The target is the UPF0102 protein Aeqsu_1149.

Target sequence: MASHNELGKIGEEIAAQYLLKNGYKILRRNFYFDKAEIDIIAQKEENTIVIVEVKTRNSDFFGDPQSFVTPAKIKNLVKAANEYIISNELDVEVRFDIIAILKNQKVEKLEHLENAFYHF

Starting nanobody, numbered sequentially along the chain: EVQLVESGGGLVQPGGSLTLSCAASGSGVRILIPAWYRQAPGKKRELVAGIEWDRGTKYMDSVKGRFTISRDNAKNSVYLQMNSLRAEDTAVYYCAAFVLGDNGYIKGYWGQGTLVTVSS

Here is the predicted structure of the unmutated complex.
């Protein structure tokens, strides 16, 4: 069984390939700013940047993937997204998505939750 | 459409004070990360002060103790109190903010700028 770090890296690669297959381009992976890290920054529509949080689990024991992203994490993602937008002088909208991956020896399932932080 | 509108600029003597205001217009919008930038002739735009969403304020070193950024969430407004003004503070001041729309998308906005001139 892969360690948590290895499982997370596997999950990020799965998510990146999923996004590419579905018409996204990957602008950046593992963008770090002020203790915040964005897993994937992607784009499909010209005027929208998609901030993707990848959650990889080996068990389906817990609830909805949206519940795995804390308010503190959301605030950090927004802070990092703001820095990315400003430093690259982008005039775009930003959407936040979750890609939840369940992967163990028996299954690999992926769920893409678009605009997942609508109510934060 | 969201707009950031600055006011409060003008001519002031060294040692004087000004308060800059920035109001965000638009229904259902929420300012997440407001900031003031400035640009003097021949210089790059620089961060003067900012409010992090879940943390306190940040200031450039040369304005610490003299400038105070604040916000009023009920009015969707951001302020910059500038005291003990110096000639080197002469610049166009810009309000900037990362703003959450009611559709869950976030976008960065810049105001048109307000001129502050410090001269005897």
């Amino acid at each position: 069984m892969a360690s948590h770090n290895e499982l997370g890296k596997i999950g990020e690669e799965i998510a990146a390939q999923y996004l590419l297959k579905n018409g996204y381009k990957i602008l950046r992976r593992n963008f770090y700013f002020d203790k915040a890290e964005i897993d994937i920054i992607a784009q499909k529509e010209e005027n929208t940047i998609v901030i993707v949080e990848v959650k990889t689990r080996n068990s389906d024991f817990f609830g909805d993937p949206q519940s795995f992203v804390t308010p503190a994490k959301i605030k950090n993602l927004v802070k990092a997204a703001n820095e990315y937008i400003i430093s690259n002088e982008l005039d775009v909208e930003v959407r936040f998505d979750i890609i939840a991956i369940l992967k163990n020896q028996k299954v690999e399932k992926l769920e893409h939750l678009e605009n997942a932080f609508y109510h934060f | 459409e969201v707009q950031l509108v600055e006011s409060g600029g003008g001519l002031v003597q060294p040692g004087g004070s000004l308060t800059l205001s920035c109001a965000a217009s638009g229904s259902g919008v929420r300012i997440l990360i407001p900031a003031w930038y400035r640009q003097a002739p021949g210089k790059k735009r620089e961060l003067v002060a900012g409010i992090e969403w879940d943390r306190g304020t940040k200031y450039m070193d040369s304005v610490k103790g003299r400038f105070t950024i604040s916000r009023d969430n009920a009015k969707n407004s951001v302020y910059l109190q500038m005291n003990s003004l110096r000639a080197e503070d002469t610049a166009v001041y810009y309000c900037a903010a990362f703003v959450l729309g009611d559709n869950g998308y976030i976008k960065g906005y810049w105001g048109q700028g307000t001129l502050v001139t410090v001269s005897s």

All structures and effects described here are computed predictions rather than measurements, and real binding may differ.

The first variant, E52M in CDR2, was predicted to impair binding severely relative to the starting design. The nanobody's Glu52 had rested against target Lys79 while also lying near the like-charged target Asp34. Methionine removed that possible repulsion, yet the variant could not be placed on the target with confidence. A negative charge beside Lys79 may have been worth more than it cost near Asp34. The starting design remained the baseline.

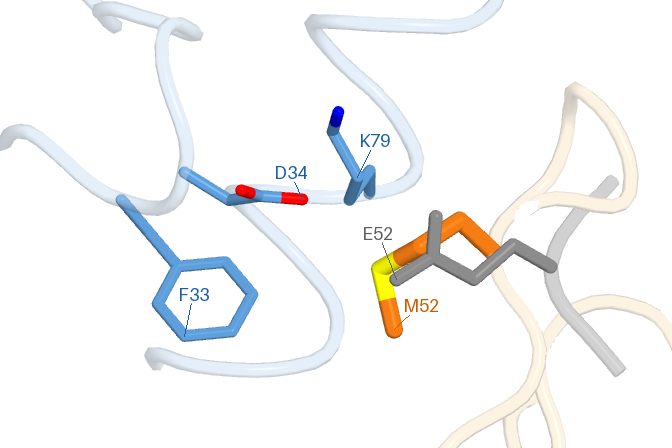
E52M with target Phe33, Asp34 and Lys79, where, as in all close-ups, the old side chain is gray, the new one orange and the target's residues blue. The close-ups each come from a single predicted structure, whose polar contacts are dashed; the description keeps to bonds found in a majority of the models.

With G104F in CDR3, predicted affinity decreased sharply. Gly104 had only grazed target Val94, Asn115 and Tyr118, and no reliable complex emerged with phenylalanine in its place. Sparse contact need not mean spare room: glycine fits tight spaces and adopts backbone angles that other residues resist, and either property could have mattered here. The change was dropped.

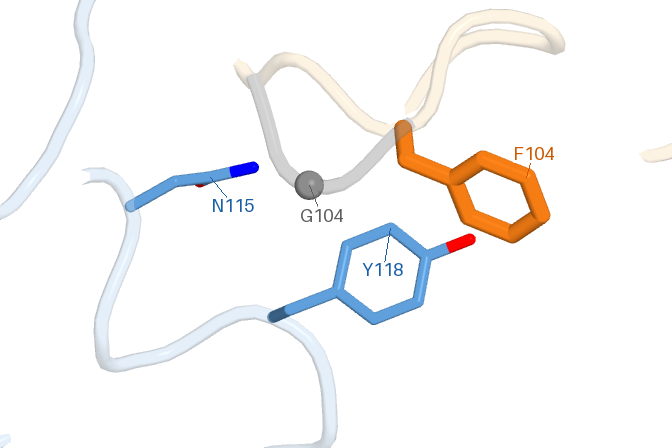
G104F laid onto the baseline pose, with target Asn115 and Tyr118.

Y105E, also in CDR3, was predicted to impair binding greatly. Tyr105 had lain against Glu93 and Arg95 on a target strand and against Asn115 in a target loop. The glutamate variant had no dependable binding geometry, plausibly because it gave up the broad aromatic surface and brought a negative charge toward Glu93. The baseline kept its tyrosine.

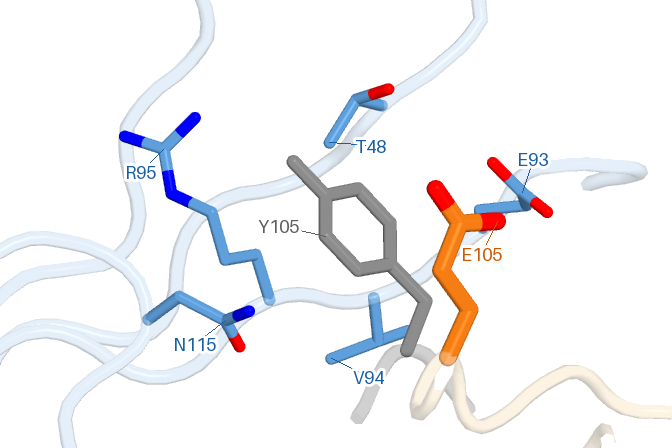
Y105E superimposed on the baseline pose, with target Thr48, Glu93, Val94, Arg95 and Asn115.

The next change, G104M, caused a large decrease in predicted affinity and was not kept. The light contacts of Gly104 with target Val94, Asn115 and Tyr118 gave way to an uncertain arrangement of the two proteins. Methionine is much more flexible than phenylalanine, so the similar result suggested that the difficulty went beyond fitting a rigid ring into this part of CDR3.

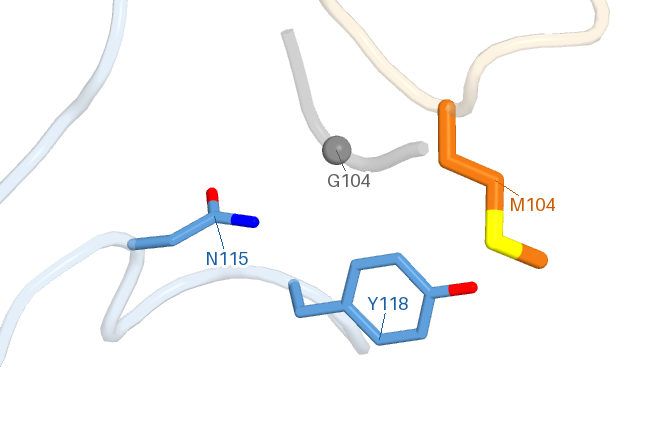
G104M overlaid on the baseline pose, beside target Asn115 and Tyr118.

For Y105D, predicted affinity decreased steeply, leaving the baseline unchanged. Aspartate is short and acidic, a poor substitute for a ring that had spanned target Glu93, Arg95 and Asn115. Although it could in principle pair with Arg95, the prediction offered no trustworthy complex. As with glutamate, lost surface contact and the nearby Glu93 were likely causes.

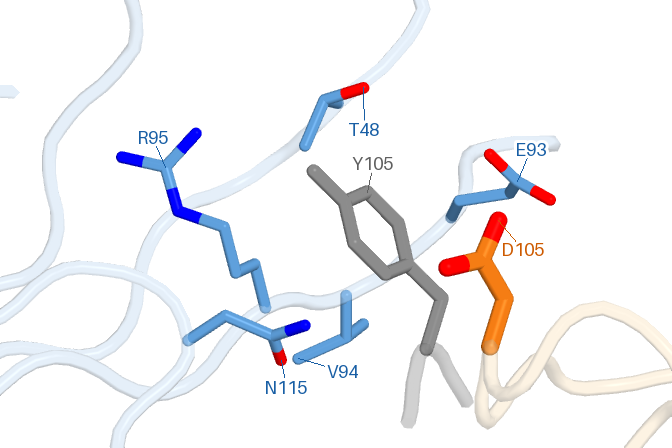
Y105D placed on the baseline pose, among target Thr48, Glu93, Val94, Arg95 and Asn115.

K107N in CDR3 was predicted to impair binding strongly. Lys107 had done two jobs, forming a salt bridge with target Asp91 and lying along target Val92 and Glu93. Asparagine has neither the charge nor the reach of lysine, which may explain why the nanobody's position on the target became uncertain. Lysine was retained.

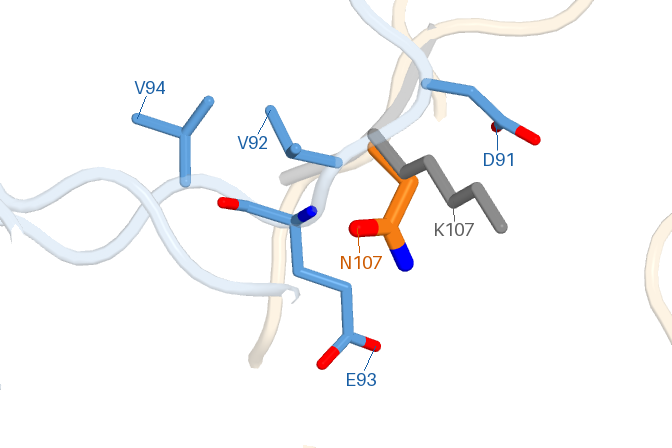
K107N laid onto the baseline pose, with target Asp91, Val92, Glu93 and Val94.

The CDR3 change N103K decreased predicted affinity and was set aside. Asn103 had made a hydrogen bond through its backbone to target Asn115, whereas the lysine variant was too uncertain for contacts to be assigned. Lysine has the same backbone groups, so that bond alone did not explain the result. Asparagine often suits tight turns, and it may have helped shape the loop.

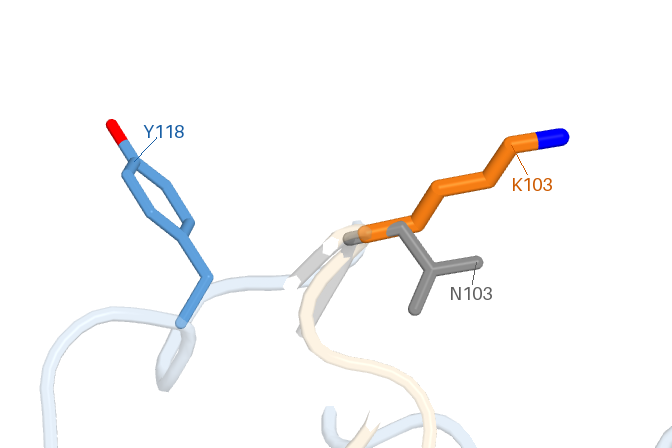
N103K shown with target Tyr118.

I106L in CDR3 was predicted to improve binding greatly. Ile106 had nestled against Val78 on a target helix and Phe96 on a target strand, while its backbone formed a hydrogen bond with the backbone of target Val94. Leucine kept all of these, so the contact partners did not account for the gain. The two side chains are equally large, but isoleucine branches next to the backbone and leucine one carbon farther out, a shape that perhaps fitted this hydrophobic patch with less strain. This variant became the baseline, and I106L was carried forward.

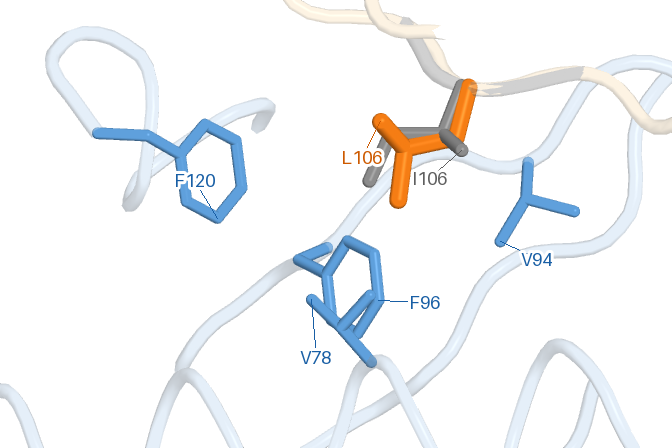
I106L with target Val78, Val94, Phe96 and Phe120.

Against the new baseline, G104W brought a large decrease in predicted affinity. Gly104 now brushed target Asn115 and Phe120, and replacing it with tryptophan left no well-defined complex. Together with the phenylalanine and methionine results, this suggested that the loop needed either the small size of glycine or its backbone freedom. Glycine stayed.

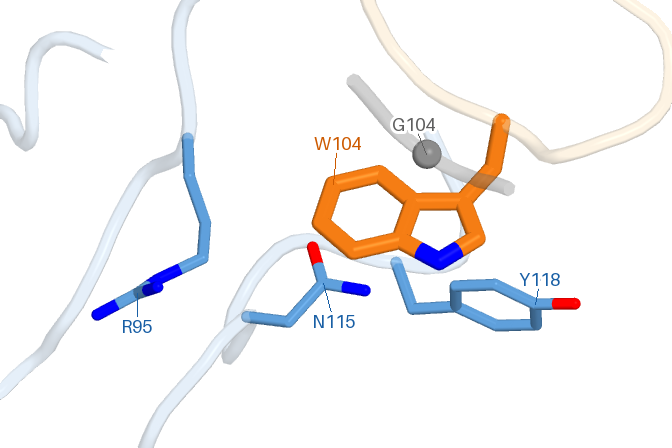
G104W superimposed on the baseline pose, with target Arg95, Asn115 and Tyr118.

Y105W was predicted to impair binding severely and was discarded. In this baseline, Tyr105 touched target Thr48 as well as Glu93, Arg95 and Asn115. Tryptophan preserved aromatic character, but the variant could not be positioned reliably. Being aromatic was apparently not enough: the larger fused rings may have been a poor match for a surface that accommodated tyrosine.

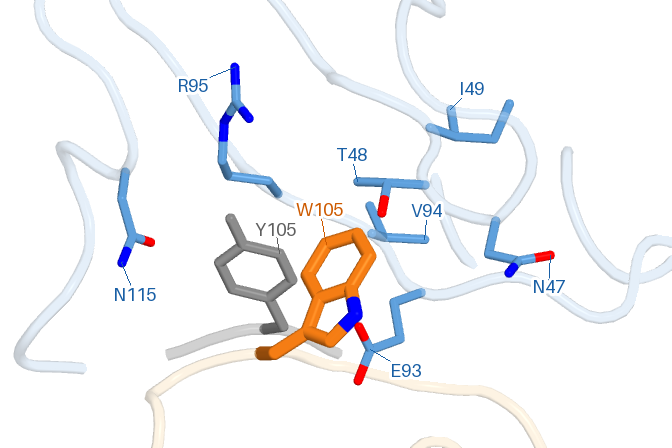
Y105W overlaid on the baseline pose, with target Asn47, Thr48, Ile49, Glu93, Val94, Arg95 and Asn115.

With F98L in CDR3, predicted affinity decreased. Phe98 had reached across target Val78, Ala81 and Asn82 on the helix to Val94 on the strand, and leucine kept only the contact with Asn82. Elsewhere, nanobody Ile33 lost its contact with target Lys79, nanobody Glu52 lost the salt bridge it made to that lysine in the baseline, and nanobody Lys107 came away from target Val92. A new contact between framework Tyr37 and target Ile86 did not make up the difference. The smaller side chain probably underfilled the site and let the interface shift, and the baseline kept Phe98.

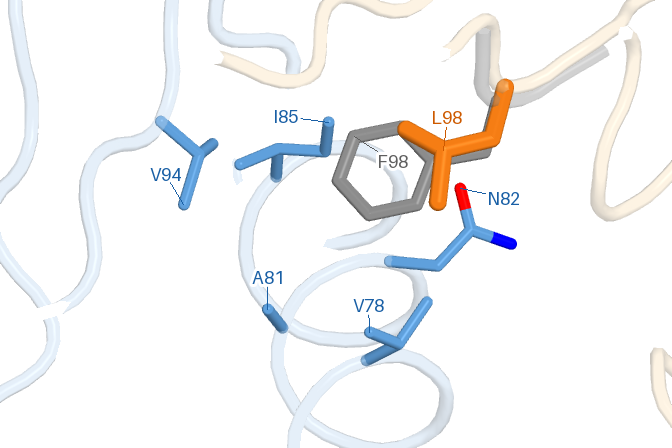
F98L with target Val78, Ala81, Asn82, Ile85 and Val94.

Y105D, this time made in the design carrying Leu106, was again predicted to impair binding greatly. The ring that had covered target Thr48, Glu93, Arg95 and Asn115 was gone, and no credible binding mode remained. Whatever the neighboring leucine contributed, it did not make a short acidic residue acceptable here, so the baseline stood.

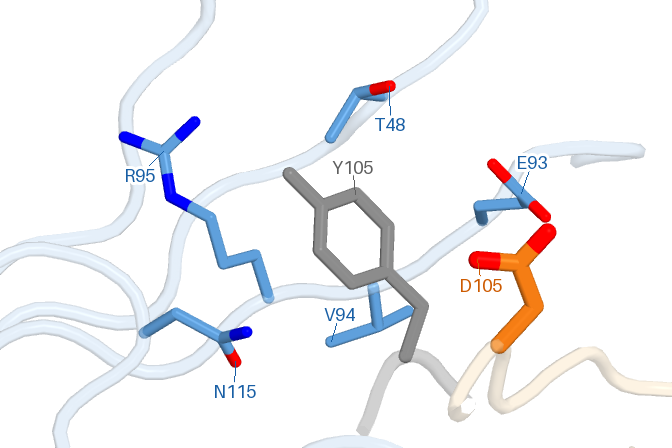
Y105D laid onto the pose of the Leu106 baseline, with target Thr48, Glu93, Val94, Arg95 and Asn115.

In CDR1, L32F decreased predicted affinity sharply and was not adopted. Leu32 had made only glancing contact with target Val78, and the phenylalanine variant had no settled placement. So slight a contact did not explain so large an effect. The wider, stiffer ring may have crowded either the target helix or the nanobody's own loops.

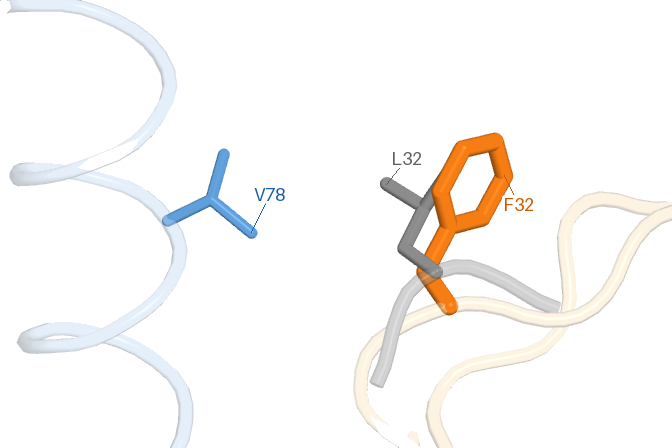
L32F placed on the baseline pose, next to target Val78.

Y105R was predicted to impair binding. Arginine still lay against target Glu93 and Arg95 and added a salt bridge with Glu93, but it lost the contacts that tyrosine had made with target Thr48 and Asn115 and put a positive charge near Arg95. Nanobody Ile33 and Glu52 also lost their respective contact and salt bridge with target Lys79. With opposite charges side by side on this strand, a charged residue attracted to one risks repulsion from the other, which may be one reason neutral tyrosine fared better. The baseline was unchanged.

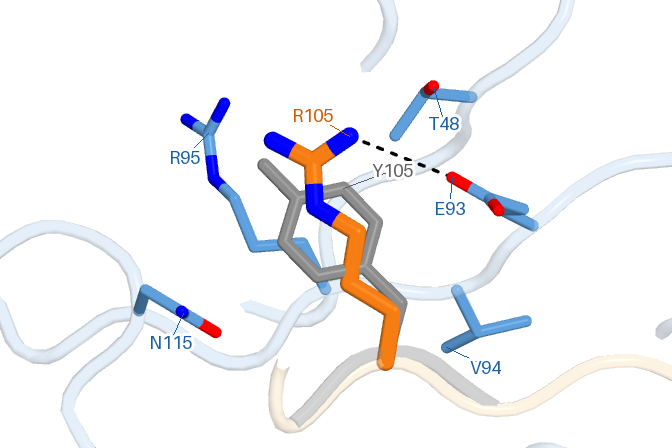
Y105R with target Thr48, Glu93, Val94, Arg95 and Asn115.

Under K107V, predicted affinity decreased steeply. Valine could not reproduce the salt bridge from Lys107 to target Asp91, and its short, branched side chain was unlikely to follow target Val92 and Glu93 as lysine had. The modelled complex was too doubtful to reveal any replacement contacts, and the change was dropped.

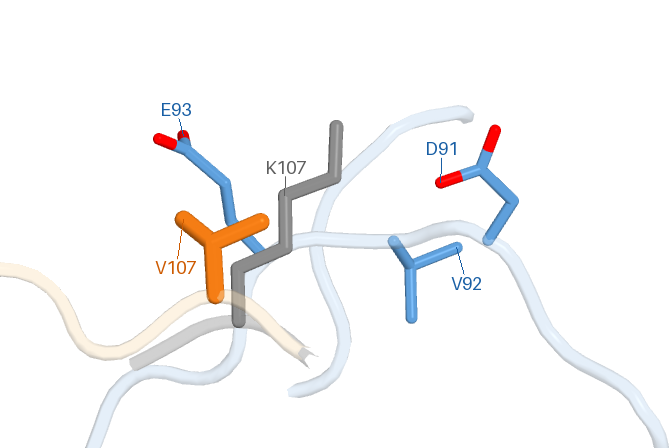
K107V superimposed on the baseline pose, with target Asp91, Val92 and Glu93.

The charge reversal K107D was predicted to impair binding severely. Where lysine had paired with target Asp91 and touched target Glu93, aspartate would face two residues of its own charge, although no reliable structure was obtained to show this. Since neutral asparagine and valine had also been very costly, losing the long, positive side chain seemed the common cause. Lys107 remained in the baseline.

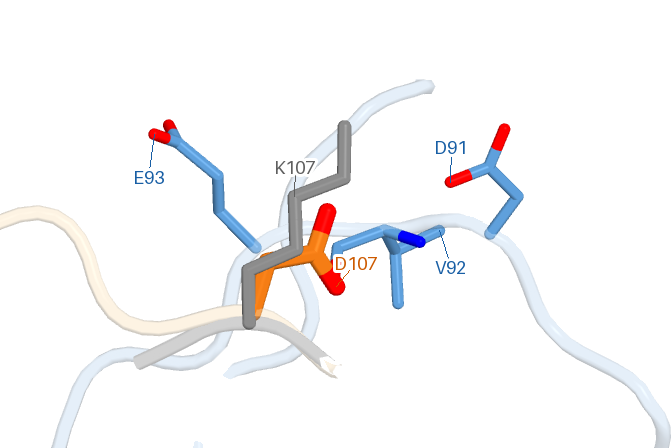
K107D overlaid on the baseline pose, beside target Asp91, Val92 and Glu93.

R30M in CDR1 produced a large decrease in predicted affinity. Arg30 had formed a hydrogen bond to the backbone of Phe120, the last residue of the target chain. Methionine retains much of the length of arginine, but its side chain has no charge and cannot donate that bond. The variant lacked a convincing orientation on the target, suggesting that this polar contact helped hold the nanobody in place. Arginine was kept.

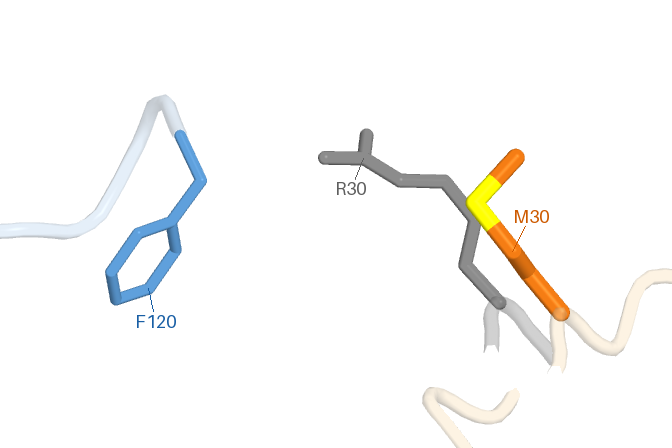
R30M laid onto the baseline pose, with target Phe120.

G101L in CDR3 was predicted to improve binding. Gly101 had made no consistent contact with the target, whereas leucine reached target Glu93. Glutamate is charged at its tip but has nonpolar carbons along its stem, and covering some of that surface may have supplied the gain. Unlike Gly104, this glycine apparently sat where the loop could accept a sizeable side chain. The change was carried into the baseline.

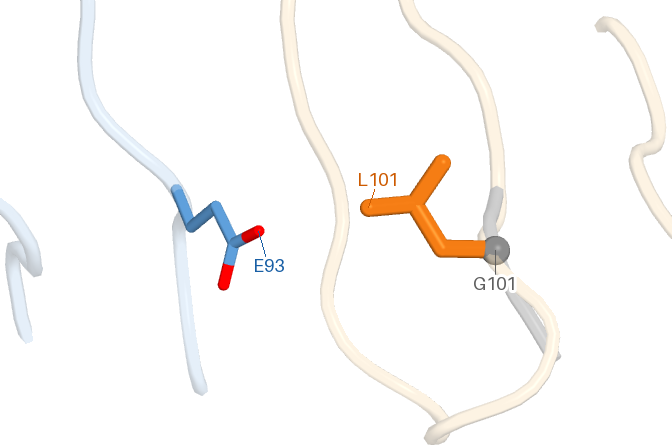
G101L with target Glu93.

The best design overall was I106L+G101L. Its predicted affinity was far higher than that of the starting nanobody, and its interface was modelled with confidence.

Final sequence: EVQLVESGGGLVQPGGSLTLSCAASGSGVRILIPAWYRQAPGKKRELVAGIEWDRGTKYMDSVKGRFTISRDNAKNSVYLQMNSLRAEDTAVYYCAAFVLLDNGYLKGYWGQGTLVTVSS

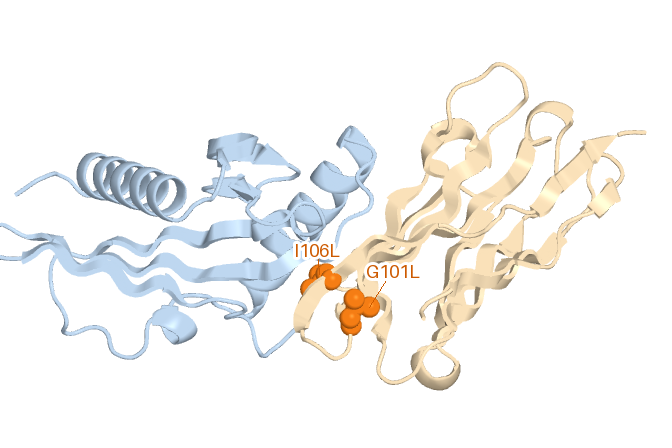
The whole final complex, with the target in pale blue, the nanobody in pale orange and the side chains changed by I106L+G101L as orange spheres.

Taken together, the predictions favored a binder whose CDR3 fitted closely across the target helix bearing Val78, Ala81 and Asn82 and the target strand from Glu93 to Phe96. On the nanobody, this called for hydrophobic side chains of particular shapes: phenylalanine over leucine at position 98, and leucine over isoleucine at 106, with its backbone hydrogen bond to target Val94 intact. Leucine was also preferred to glycine at 101, where it added contact with target Glu93. At 105, the neutral ring of tyrosine suited target Glu93, Arg95 and Asn115 better than any replacement tried.

Around that center, the predictions favored keeping the nanobody's polar anchors: Lys107 for target Asp91, Glu52 for target Lys79, Arg30 for the backbone of target Phe120, and Asn103 beside target Asn115. In the final model, nanobody Ile33 and Trp53 also leaned on the helix, Asp54 paired with target Lys79, Leu100 met target Phe120, and framework Tyr37 and Trp110 touched target Ile86. Those supporting positions were never varied, so their preferences remained untested.

The changes to avoid, by these predictions, were bulky residues in place of nanobody Gly104, larger aromatic side chains at Leu32 or Tyr105, a charge of either sign at 105, lysine at 103, and loss of the charged side chains at 30, 52 and 107. Predicted affinity increased when a hydrophobic side chain was reshaped or added while those anchors stayed in place.